Engineering an antibody Fv against a DUF2795 domain-containing protein

The target is a DUF2795 domain-containing protein from Actinomycetaceae.

Target sequence: MREIYEQLAKGLFPIADQVRDDGESGLEELEYLYKYDPAAAISSASDTLINHDVKLPDHLYELFKQVGQPGDYLDEDFADLEEIYLRQ

Starting Fv, numbered sequentially along each chain: VH: QVQLVESGGGVVQPGRSLRLSCAASGFYFSSTAMHWVRQAPGKGLEWVAVIFWDEDEKYSVDSVKGRFTISRDNSKNTLFLQMNSLRAEDTAVYYCAKMSLLGRFIPVMDVWGQGTTVTVSS VL: QSVLTQPPSVSAAPGQKVTISCSGSSSNNGDDSVSWYQQLPGTAPKLLIYDNNKRPSGIPDRFSGSKSGTSTTLGITGLQTGDEADYYCGTFDPKTDKEVFGGGTKLTVL

Modelled complex:
Amino acid sequence: MREIYEQLAKGLFPIADQVRDDGESGLEELEYLYKYDPAAAISSASDTLINHDVKLPDHLYELFKQVGQPGDYLDEDFADLEEIYLRQ
Amino acid sequence: QVQLVESGGGVVQPGRSLRLSCAASGFYFSSTAMHWVRQAPGKGLEWVAVIFWDEDEKYSVDSVKGRFTISRDNSKNTLFLQMNSLRAEDTAVYYCAKMSLLGRFIPVMDVWGQGTTVTVSS
Amino acid sequence: QSVLTQPPSVSAAPGQKVTISCSGSSSNNGDDSVSWYQQLPGTAPKLLIYDNNKRPSGIPDRFSGSKSGTSTTLGITGLQTGDEADYYCGTFDPKTDKEVFGGGTKLTVL
């Protein structure tokens, strides 16, 4: 869990920072939130990608899949990210 | 509904040990930082310790360092405080509290349990 | 580390306004983000104000916060007898990951 969250954050947070609007969390805020609540930080970054219709890179998709199964905290975030990822 | 329920308090002699538990429900416990805060009879609040989601990252007030150990079992949604070498000044109501990050990620203690009483006396 | 100083008590009549101060040292990095907690008699503390002046959901707007220099103030308007409680300011220092509370203020509604 810890290692997967760390790898997700390392890949996901820079992408979210790059595509975000002014009202969305940047890299420094996401890293701060991660320290105290990593699932909330990943969810916040995921929402930014979802809001901007950004497709996950393959390796982040496979990592997120491991922590976004039904019943997991991130299950709804992953469902939305997966819809974008699988879109033709 | 977020709920926190402390247990394990009691009356003990100085030098003895107690283990407090805090049963948590209604939130994602394994990603949430947790605190212990105590209140001696007729006194104010004193922060005791915090433990992060990463079970190894934890901090405590100097007066309990080396004697108290905060820990958690994420599979059981339970927070613990192991209190060794108890002293009369440790007599207090002990609260567990949940951290939340509000607004632009401001850490607060948004939900508290009702407390469990520890009395250290001869 | 940080010290937060509060008056030990304040009082006012029903319907009036009261303020409770919280002051820290200028070297305390936690002074910029102060939270307020209400502790009704015989109960656990409850979050009332965060980040100096913001209310969490469910807290009525007659509770307010403000900051001026190194001092933070809790304001309560339209005092009710149910507001009799102890009030604590607190700061979490993200550099040390420790919390400190003020000594508390007992509010009496006369």

All structures and changes in binding described here are computed rather than measured.

Adding VH E57R and VL D97K to the starting Fv is predicted to make binding far weaker. VL Asp97 originally forms a salt bridge with target Lys35 and a hydrogen bond to target Tyr36, whereas VH Glu57 has no stable contact. The variant cannot be placed reliably on the target. Repulsion between VL Lys97 and target Lys35 is a plausible cause, although neither mutation is tested alone.

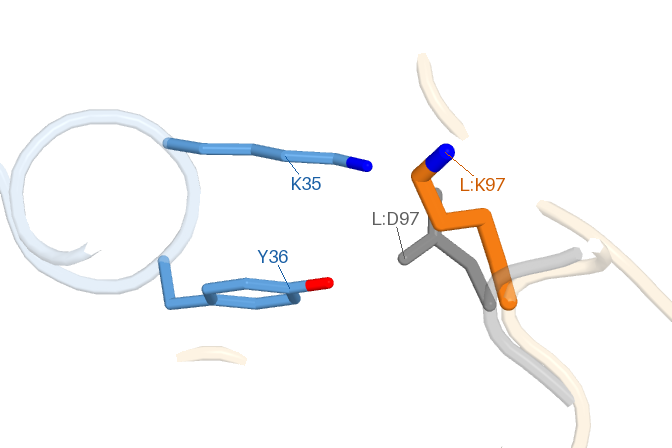
VL D97K, laid onto the earlier design's pose, with the old side chain in gray, the new one in orange, and target Lys35 and Tyr36 in blue. Throughout, dashed lines are the polar contacts of just the one model drawn; the text goes by what most predictions agree on, which may be fewer bonds.

Were the starting Fv to take on VH Y28F, the expected result would be a large improvement in binding. Both rings at this CDR-H1 position rest against target Ala39 and Tyr73, and the only other difference is that VH Asp54 stops packing against target Arg2. The contacts do not explain the gain, though removing a hydroxyl may make the ring easier to bury. This variant becomes the running best.

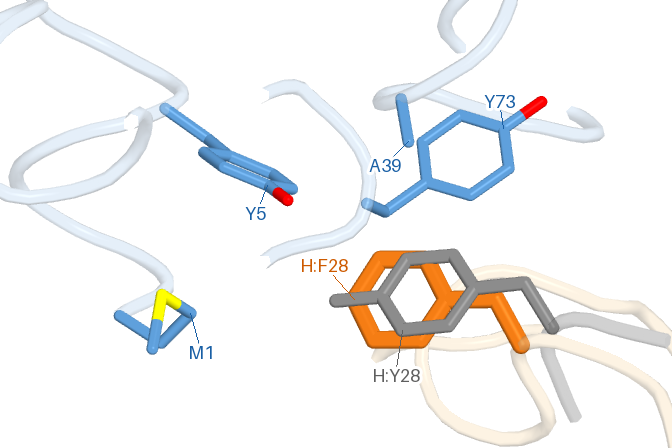
VH Y28F beside target Met1, Tyr5, Ala39 and Tyr73.

Under VH S31M and VH R104L, predicted affinity falls far below the running best. VH Ser31, in CDR-H1, hydrogen bonds to target Asp37 and the backbone of Ala39 while touching Pro38. Methionine lies against target Met1, Tyr5 and Pro38 but makes neither bond. In CDR-H3, VH Arg104 only grazes target Gly23, and its leucine replacement meets target Leu33. The new nonpolar contacts probably fail to repay the lost hydrogen bonds.

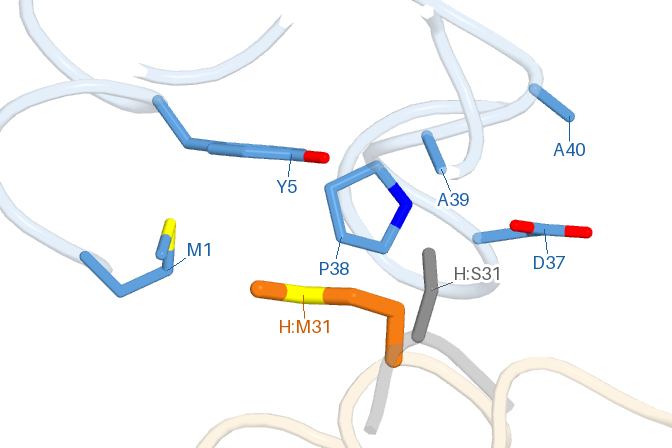
VH S31M among target Met1, Tyr5, Asp37, Pro38 and Ala39.

For VH S31T with VH L101P, the prediction is much worse binding. Threonine retains a hydroxyl, yet keeps only the contact with target Pro38. In CDR-H3, VH Leu101 sits against target Leu33 and Tyr36, whereas proline merely brushes target Leu33 and Asp37. VH Phe28 also loses target Ala39, and VH Phe105 loses target Tyr32. Threonine's extra methyl group, proline's constrained backbone or both may disturb the fit.

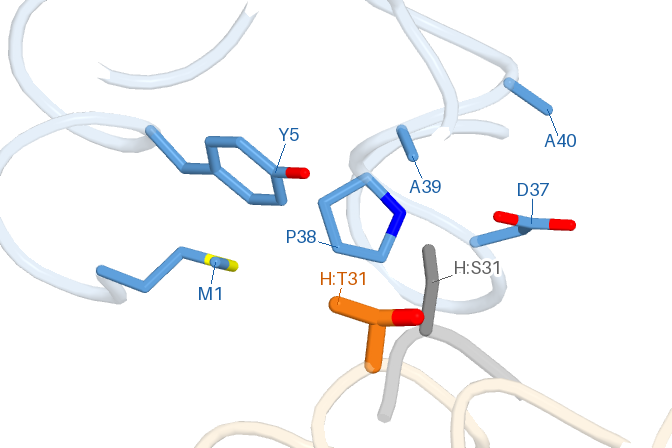
VH S31T near target Asp37, Pro38 and Ala39.

Adding VH S31E alone is expected to weaken binding greatly. Glutamate hydrogen bonds to target Tyr5 and contacts Tyr5 and Ala39, but gives up serine's hydrogen bonds. VH Phe28 loses its contact with target Ala39, as does VH Phe52 with target Lys35. A long acidic side chain seems poorly suited to a close approach to target Asp37.

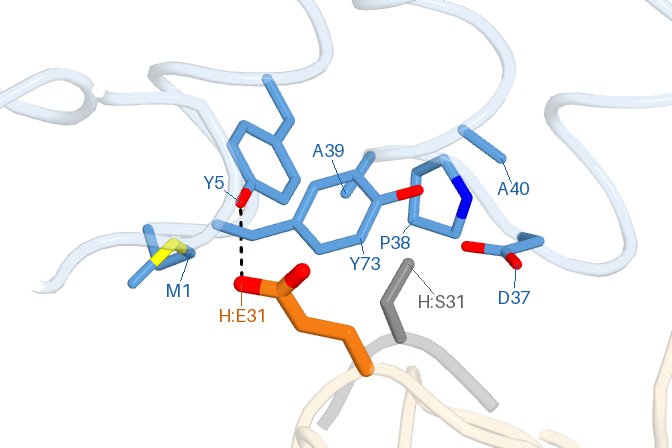
VH S31E with target Tyr5, Asp37, Pro38 and Ala39.

Were the running best to take on VH F28N and VH E57D, the computed result would be a large loss of binding. VH Asn28 still reaches target Tyr73 but not Ala39, while either acid at VH position 57, in CDR-H2, only skims target Lys35. VH Trp53 gains hydrogen bonds to the target backbone, and VH Phe52 loses target Lys35. Replacing the hydrophobic ring with a small amide is the likelier cause.

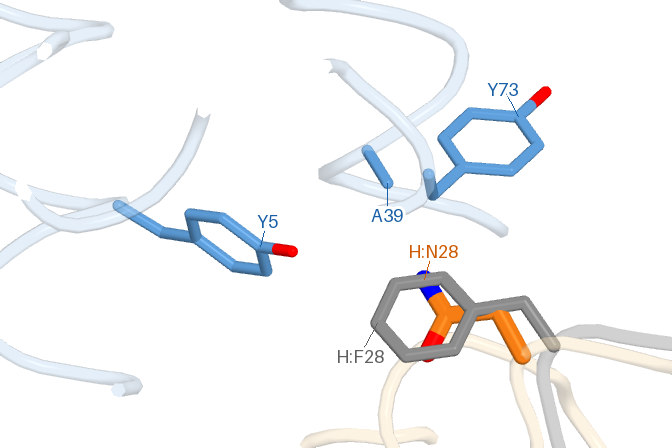
VH F28N facing target Tyr5, Ala39 and Tyr73.

Under VH S31Y and VH F105N, modelled affinity drops sharply. VH Tyr31 leans against target Met1 and Tyr5 without making serine's hydrogen bonds. VH Phe105, in CDR-H3, covers target Glu29 and Tyr32 and bonds to the latter through its own backbone, whereas asparagine contacts only target Leu33. Both positions surrender interactions, so the loss cannot be assigned to either.

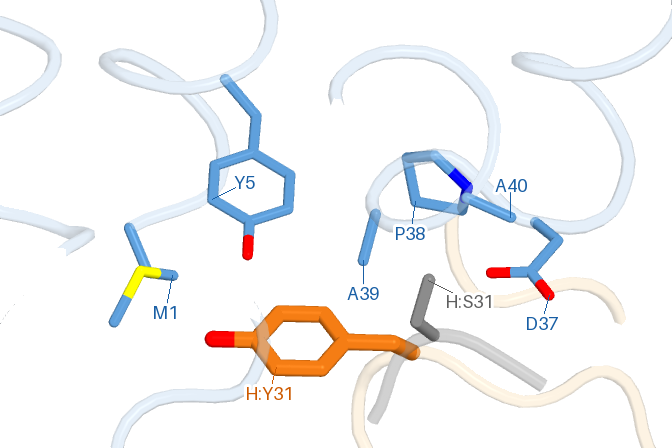
VH S31Y alongside target Met1, Tyr5, Asp37 and Ala39.

For VH D54S with VH L101Y, the predicted outcome is far weaker binding. In CDR-H2, the backbone hydrogen bond from VH Asp54 to target Arg2 gives way to a glancing contact. VH Tyr101 keeps target Leu33 but loses Tyr36. The ring may fit less well than leucine, and removing a negative charge near the arginine may add to the cost.

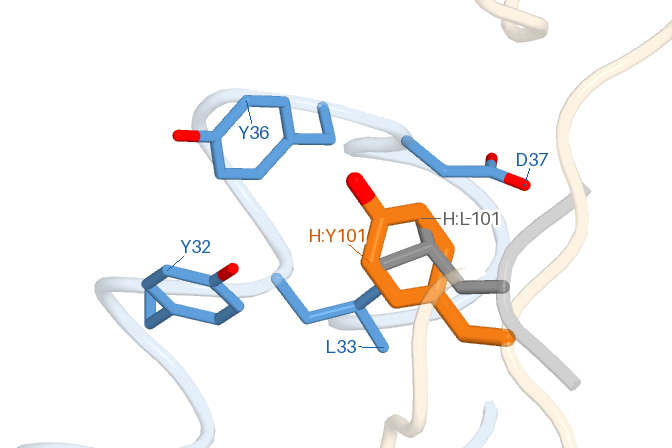
VH L101Y beside target Tyr32, Leu33, Tyr36 and Asp37.

Adding VH F52R and VH D56G, both in CDR-H2, is predicted to make binding much weaker. VH Phe52 lies against target Lys35 and Tyr36, and VH Asp56 lightly touches target Arg2. No dependable bound structure emerges for the variant, so any explanation is tentative. The pair removes an aromatic surface and makes the loop more positive beside basic target residues.

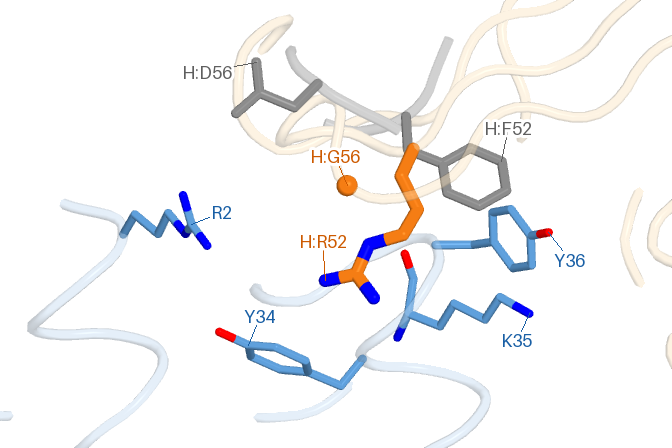
VH F52R and VH D56G with target Arg2, Tyr34, Lys35 and Tyr36.

Were the binder to take on VH L101I, predicted binding would be about the same. Isoleucine preserves leucine's contacts with target Leu33 and Tyr36, and VH Phe105 picks up target Ser25. This patch appears to accept either branching pattern in an aliphatic side chain of this size. The running best still carries only VH Y28F.

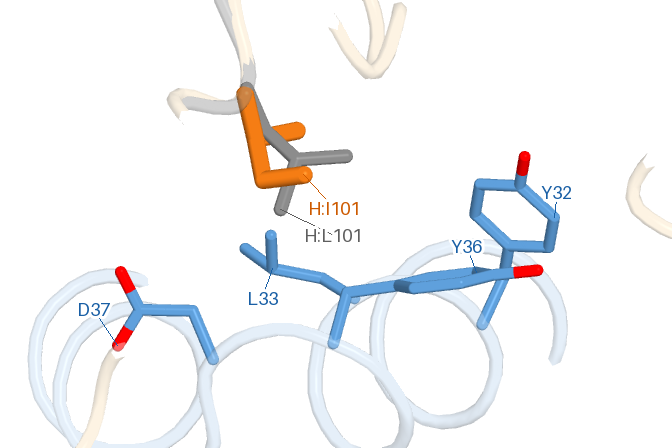
VH L101I beside target Tyr32, Leu33, Tyr36 and Asp37.

Under VH S31K, computed affinity goes down steeply. Lysine might seem a natural partner for target Asp37, but it replaces a serine already bonded there, and the variant's position on the target is too uncertain to assign contacts. Since glutamate also fares badly, size and hydrogen-bond geometry probably matter more here than charge.

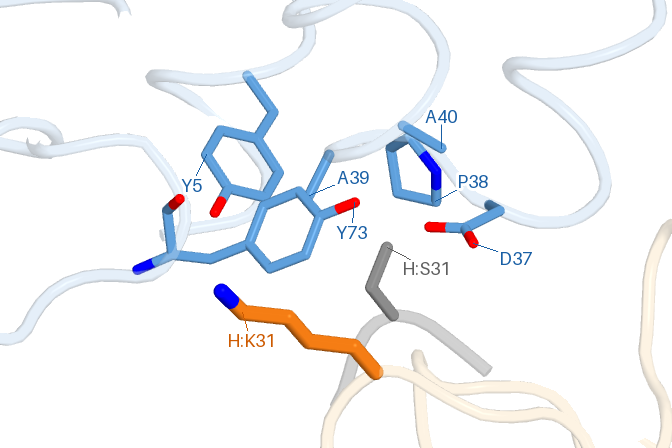
VH S31K near target Tyr5, Asp37, Pro38 and Ala39.

For VH S30F with VH P107L, the prediction is better binding. VH Ser30 in CDR-H1 has no lasting contact, whereas phenylalanine reaches target Met1, Arg2 and Tyr5. VH Pro107 in CDR-H3 only brushes target Tyr32, whereas leucine settles against target Tyr36. VH Trp53 also gains a hydrogen bond to the backbone of target Tyr34. Either addition of hydrophobic surface could contribute, and both mutations enter the running best.

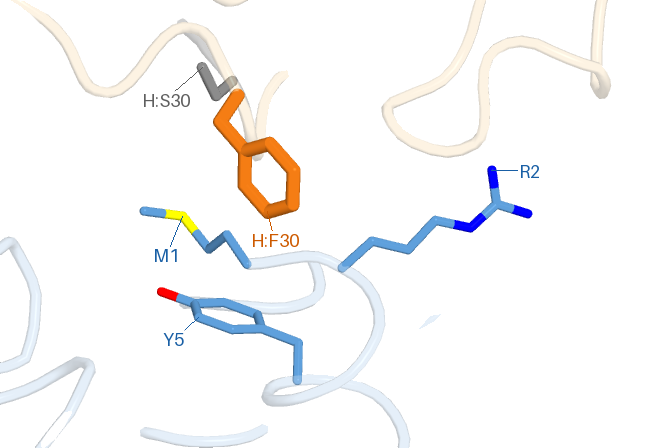
VH S30F facing target Met1, Arg2 and Tyr5.

Adding VH W53F and VH F105R is expected to leave binding essentially unchanged. In CDR-H2, VH Phe53 retains tryptophan's packing against target Arg2, Tyr34 and Pro38 and adds Tyr5, but loses the hydrogen bonds to the target backbone at Tyr34 and Lys35. VH Arg105 keeps the backbone hydrogen bond to target Tyr32 while losing the ring's packing, and VL Pro94 gains contact with that tyrosine. The mutations may be individually neutral or may offset each other. Neither is kept.

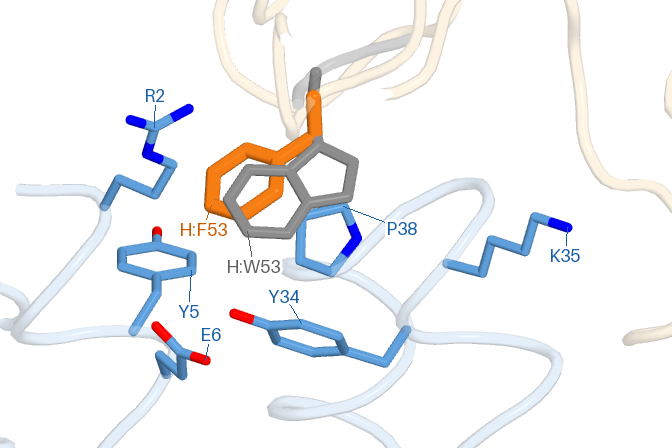
VH W53F among target Arg2, Tyr5, Tyr34, Lys35 and Pro38.

Were the running best to take on VH F30D, the modelled result would be a loss of binding. Aspartate touches target Met1 but no longer Arg2 or Tyr5. The salt bridge from VH Asp54 to target Arg2 also disappears, as do hydrogen bonds from VH Trp53 to target Tyr34 and VH Phe105 to target Tyr32. Despite the nearby arginine, this surface seems to prefer a broad ring to a short acid.

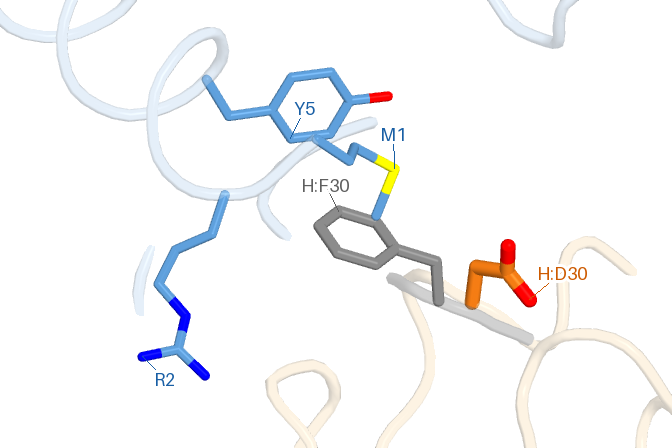
VH F30D facing target Met1, Arg2 and Tyr5.

Under VH S31K and VH R104Q, predicted affinity falls greatly. This time lysine forms a salt bridge with target Asp37 and contacts Pro38, Ala39 and Tyr73. However, serine's bond to the target backbone is gone, and VH Phe28 trades target Met1 and Ala39 for Asp72. VH Gln104 loses contacts that were only marginal for arginine. Together with the result for lysine alone, this suggests that a salt bridge cannot replace serine's close fit.

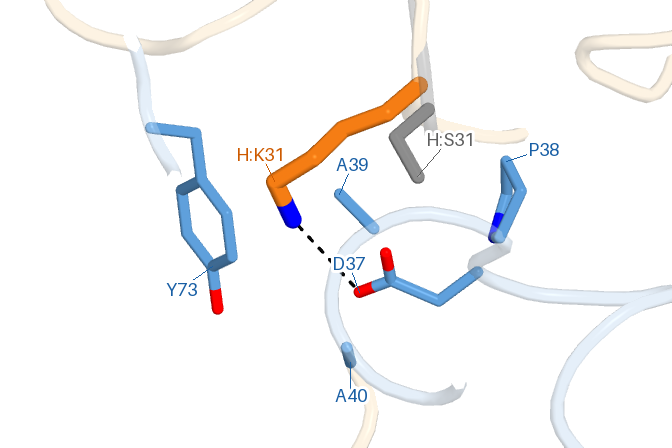
VH S31K with target Asp37, Pro38, Ala39 and Tyr73.

For VL T96S, the prediction is no appreciable difference in binding. Neither side chain at this CDR-L3 position engages the target consistently, so removing a methyl group plausibly matters little. VH Phe28 loses target Met1 and VH Phe30 loses target Arg2, without evident cost. The running best is unchanged.

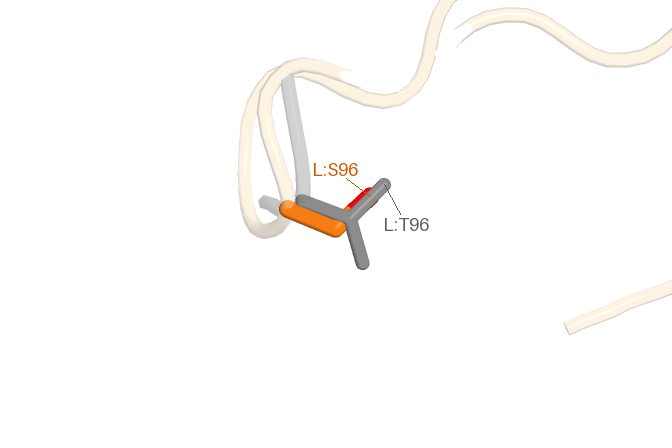
VL T96S, with no target residue close enough to be drawn.

Adding VH F28V and VH L107I is predicted to weaken binding. In the running best, VH Phe28 spans target Met1, Tyr5, Ala39 and Tyr73, of which valine reaches only Tyr73. VH Ile107 maintains the contact with target Tyr36. Elsewhere, VH Phe30 loses target Arg2, and VH Trp53 loses its bond to target Tyr34. The smaller side chain at VH position 28 is the more likely cause, though it is not isolated.

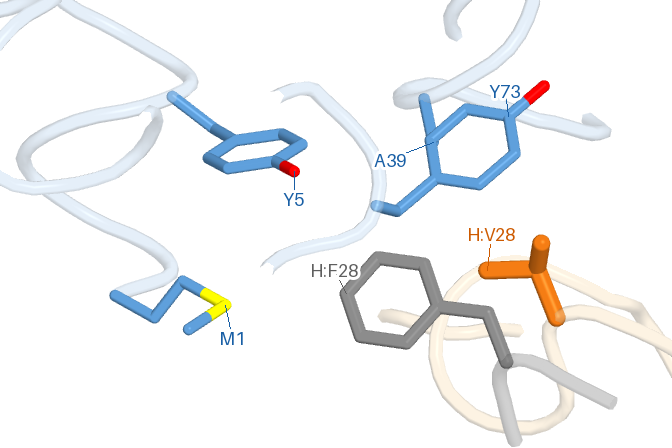
VH F28V beside target Met1, Tyr5, Ala39 and Tyr73.

Were the binder to take on VH A33V and VL P94T, the expected result would be an improvement in binding. VH Ala33 in CDR-H1 scarcely reaches target Tyr36, whereas the larger valine packs against it. In CDR-L3, VL Thr94 exchanges proline's backbone hydrogen bond to the same tyrosine for a packing contact. Target Arg2 gains a backbone hydrogen bond with VH Asp54 and loses contact with VH Phe30. Closer enclosure of the tyrosine may explain the gain, and both mutations are carried forward.

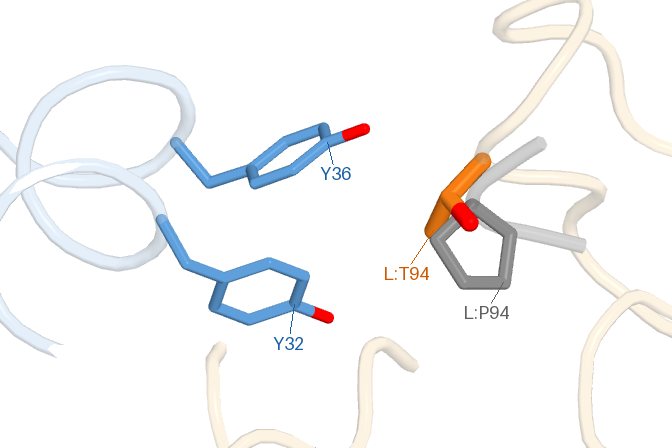
VL P94T near target Tyr32 and Tyr36.

The best design overall combines VH Y28F, S30F, A33V and P107L with VL P94T. It is predicted to bind far better than the starting Fv, and its interface is modelled with confidence.

Final Fv: VH: QVQLVESGGGVVQPGRSLRLSCAASGFFFFSTVMHWVRQAPGKGLEWVAVIFWDEDEKYSVDSVKGRFTISRDNSKNTLFLQMNSLRAEDTAVYYCAKMSLLGRFILVMDVWGQGTTVTVSS VL: QSVLTQPPSVSAAPGQKVTISCSGSSSNNGDDSVSWYQQLPGTAPKLLIYDNNKRPSGIPDRFSGSKSGTSTTLGITGLQTGDEADYYCGTFDTKTDKEVFGGGTKLTVL

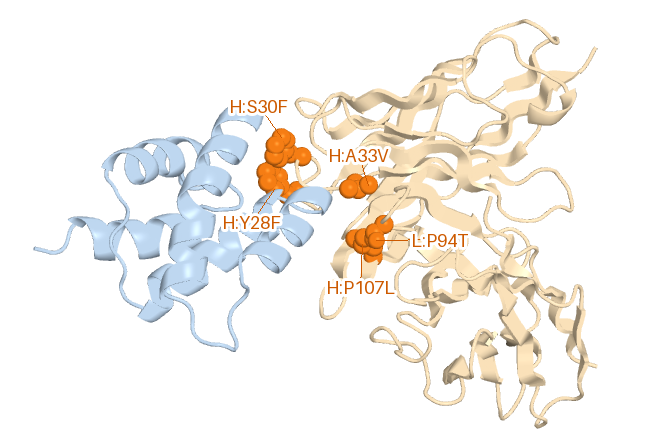
The final complex, with the target in pale blue, the binder in pale orange and side chains that differ from the start as orange spheres.

The predictions favor a binder that surrounds target Tyr36 with mostly hydrophobic side chains, here VH Val33, Phe52, Met99, Leu101 and Leu107, and VL Phe92 and Thr94. Isoleucine serves about as well at VH position 101. They also favor phenylalanine at VH positions 28 and 30, covering target Met1, Tyr5, Ala39 and Tyr73, and a small serine at VH position 31, bonded to target Asp37 and the Ala39 backbone.

Around these contacts, VH Trp53 supplies a ring against target Arg2, Tyr34 and Pro38, and VH Phe105 covers target Glu29, Tyr32 and Leu33, although VH W53F and F105R are tolerated together. Complementary charges complete the modelled interface, pairing VL Asp97 with target Lys35, VH Asp56 with target Arg2, and VH Arg104 with target Glu29.

The clearest things to avoid are a larger side chain at VH position 31, tyrosine at VH position 28 and aspartate at VH position 30. With less certainty, because the mutations come in pairs, the predictions also disfavor small residues at VH position 28, proline or tyrosine at VH position 101, and positive charges facing target Lys35.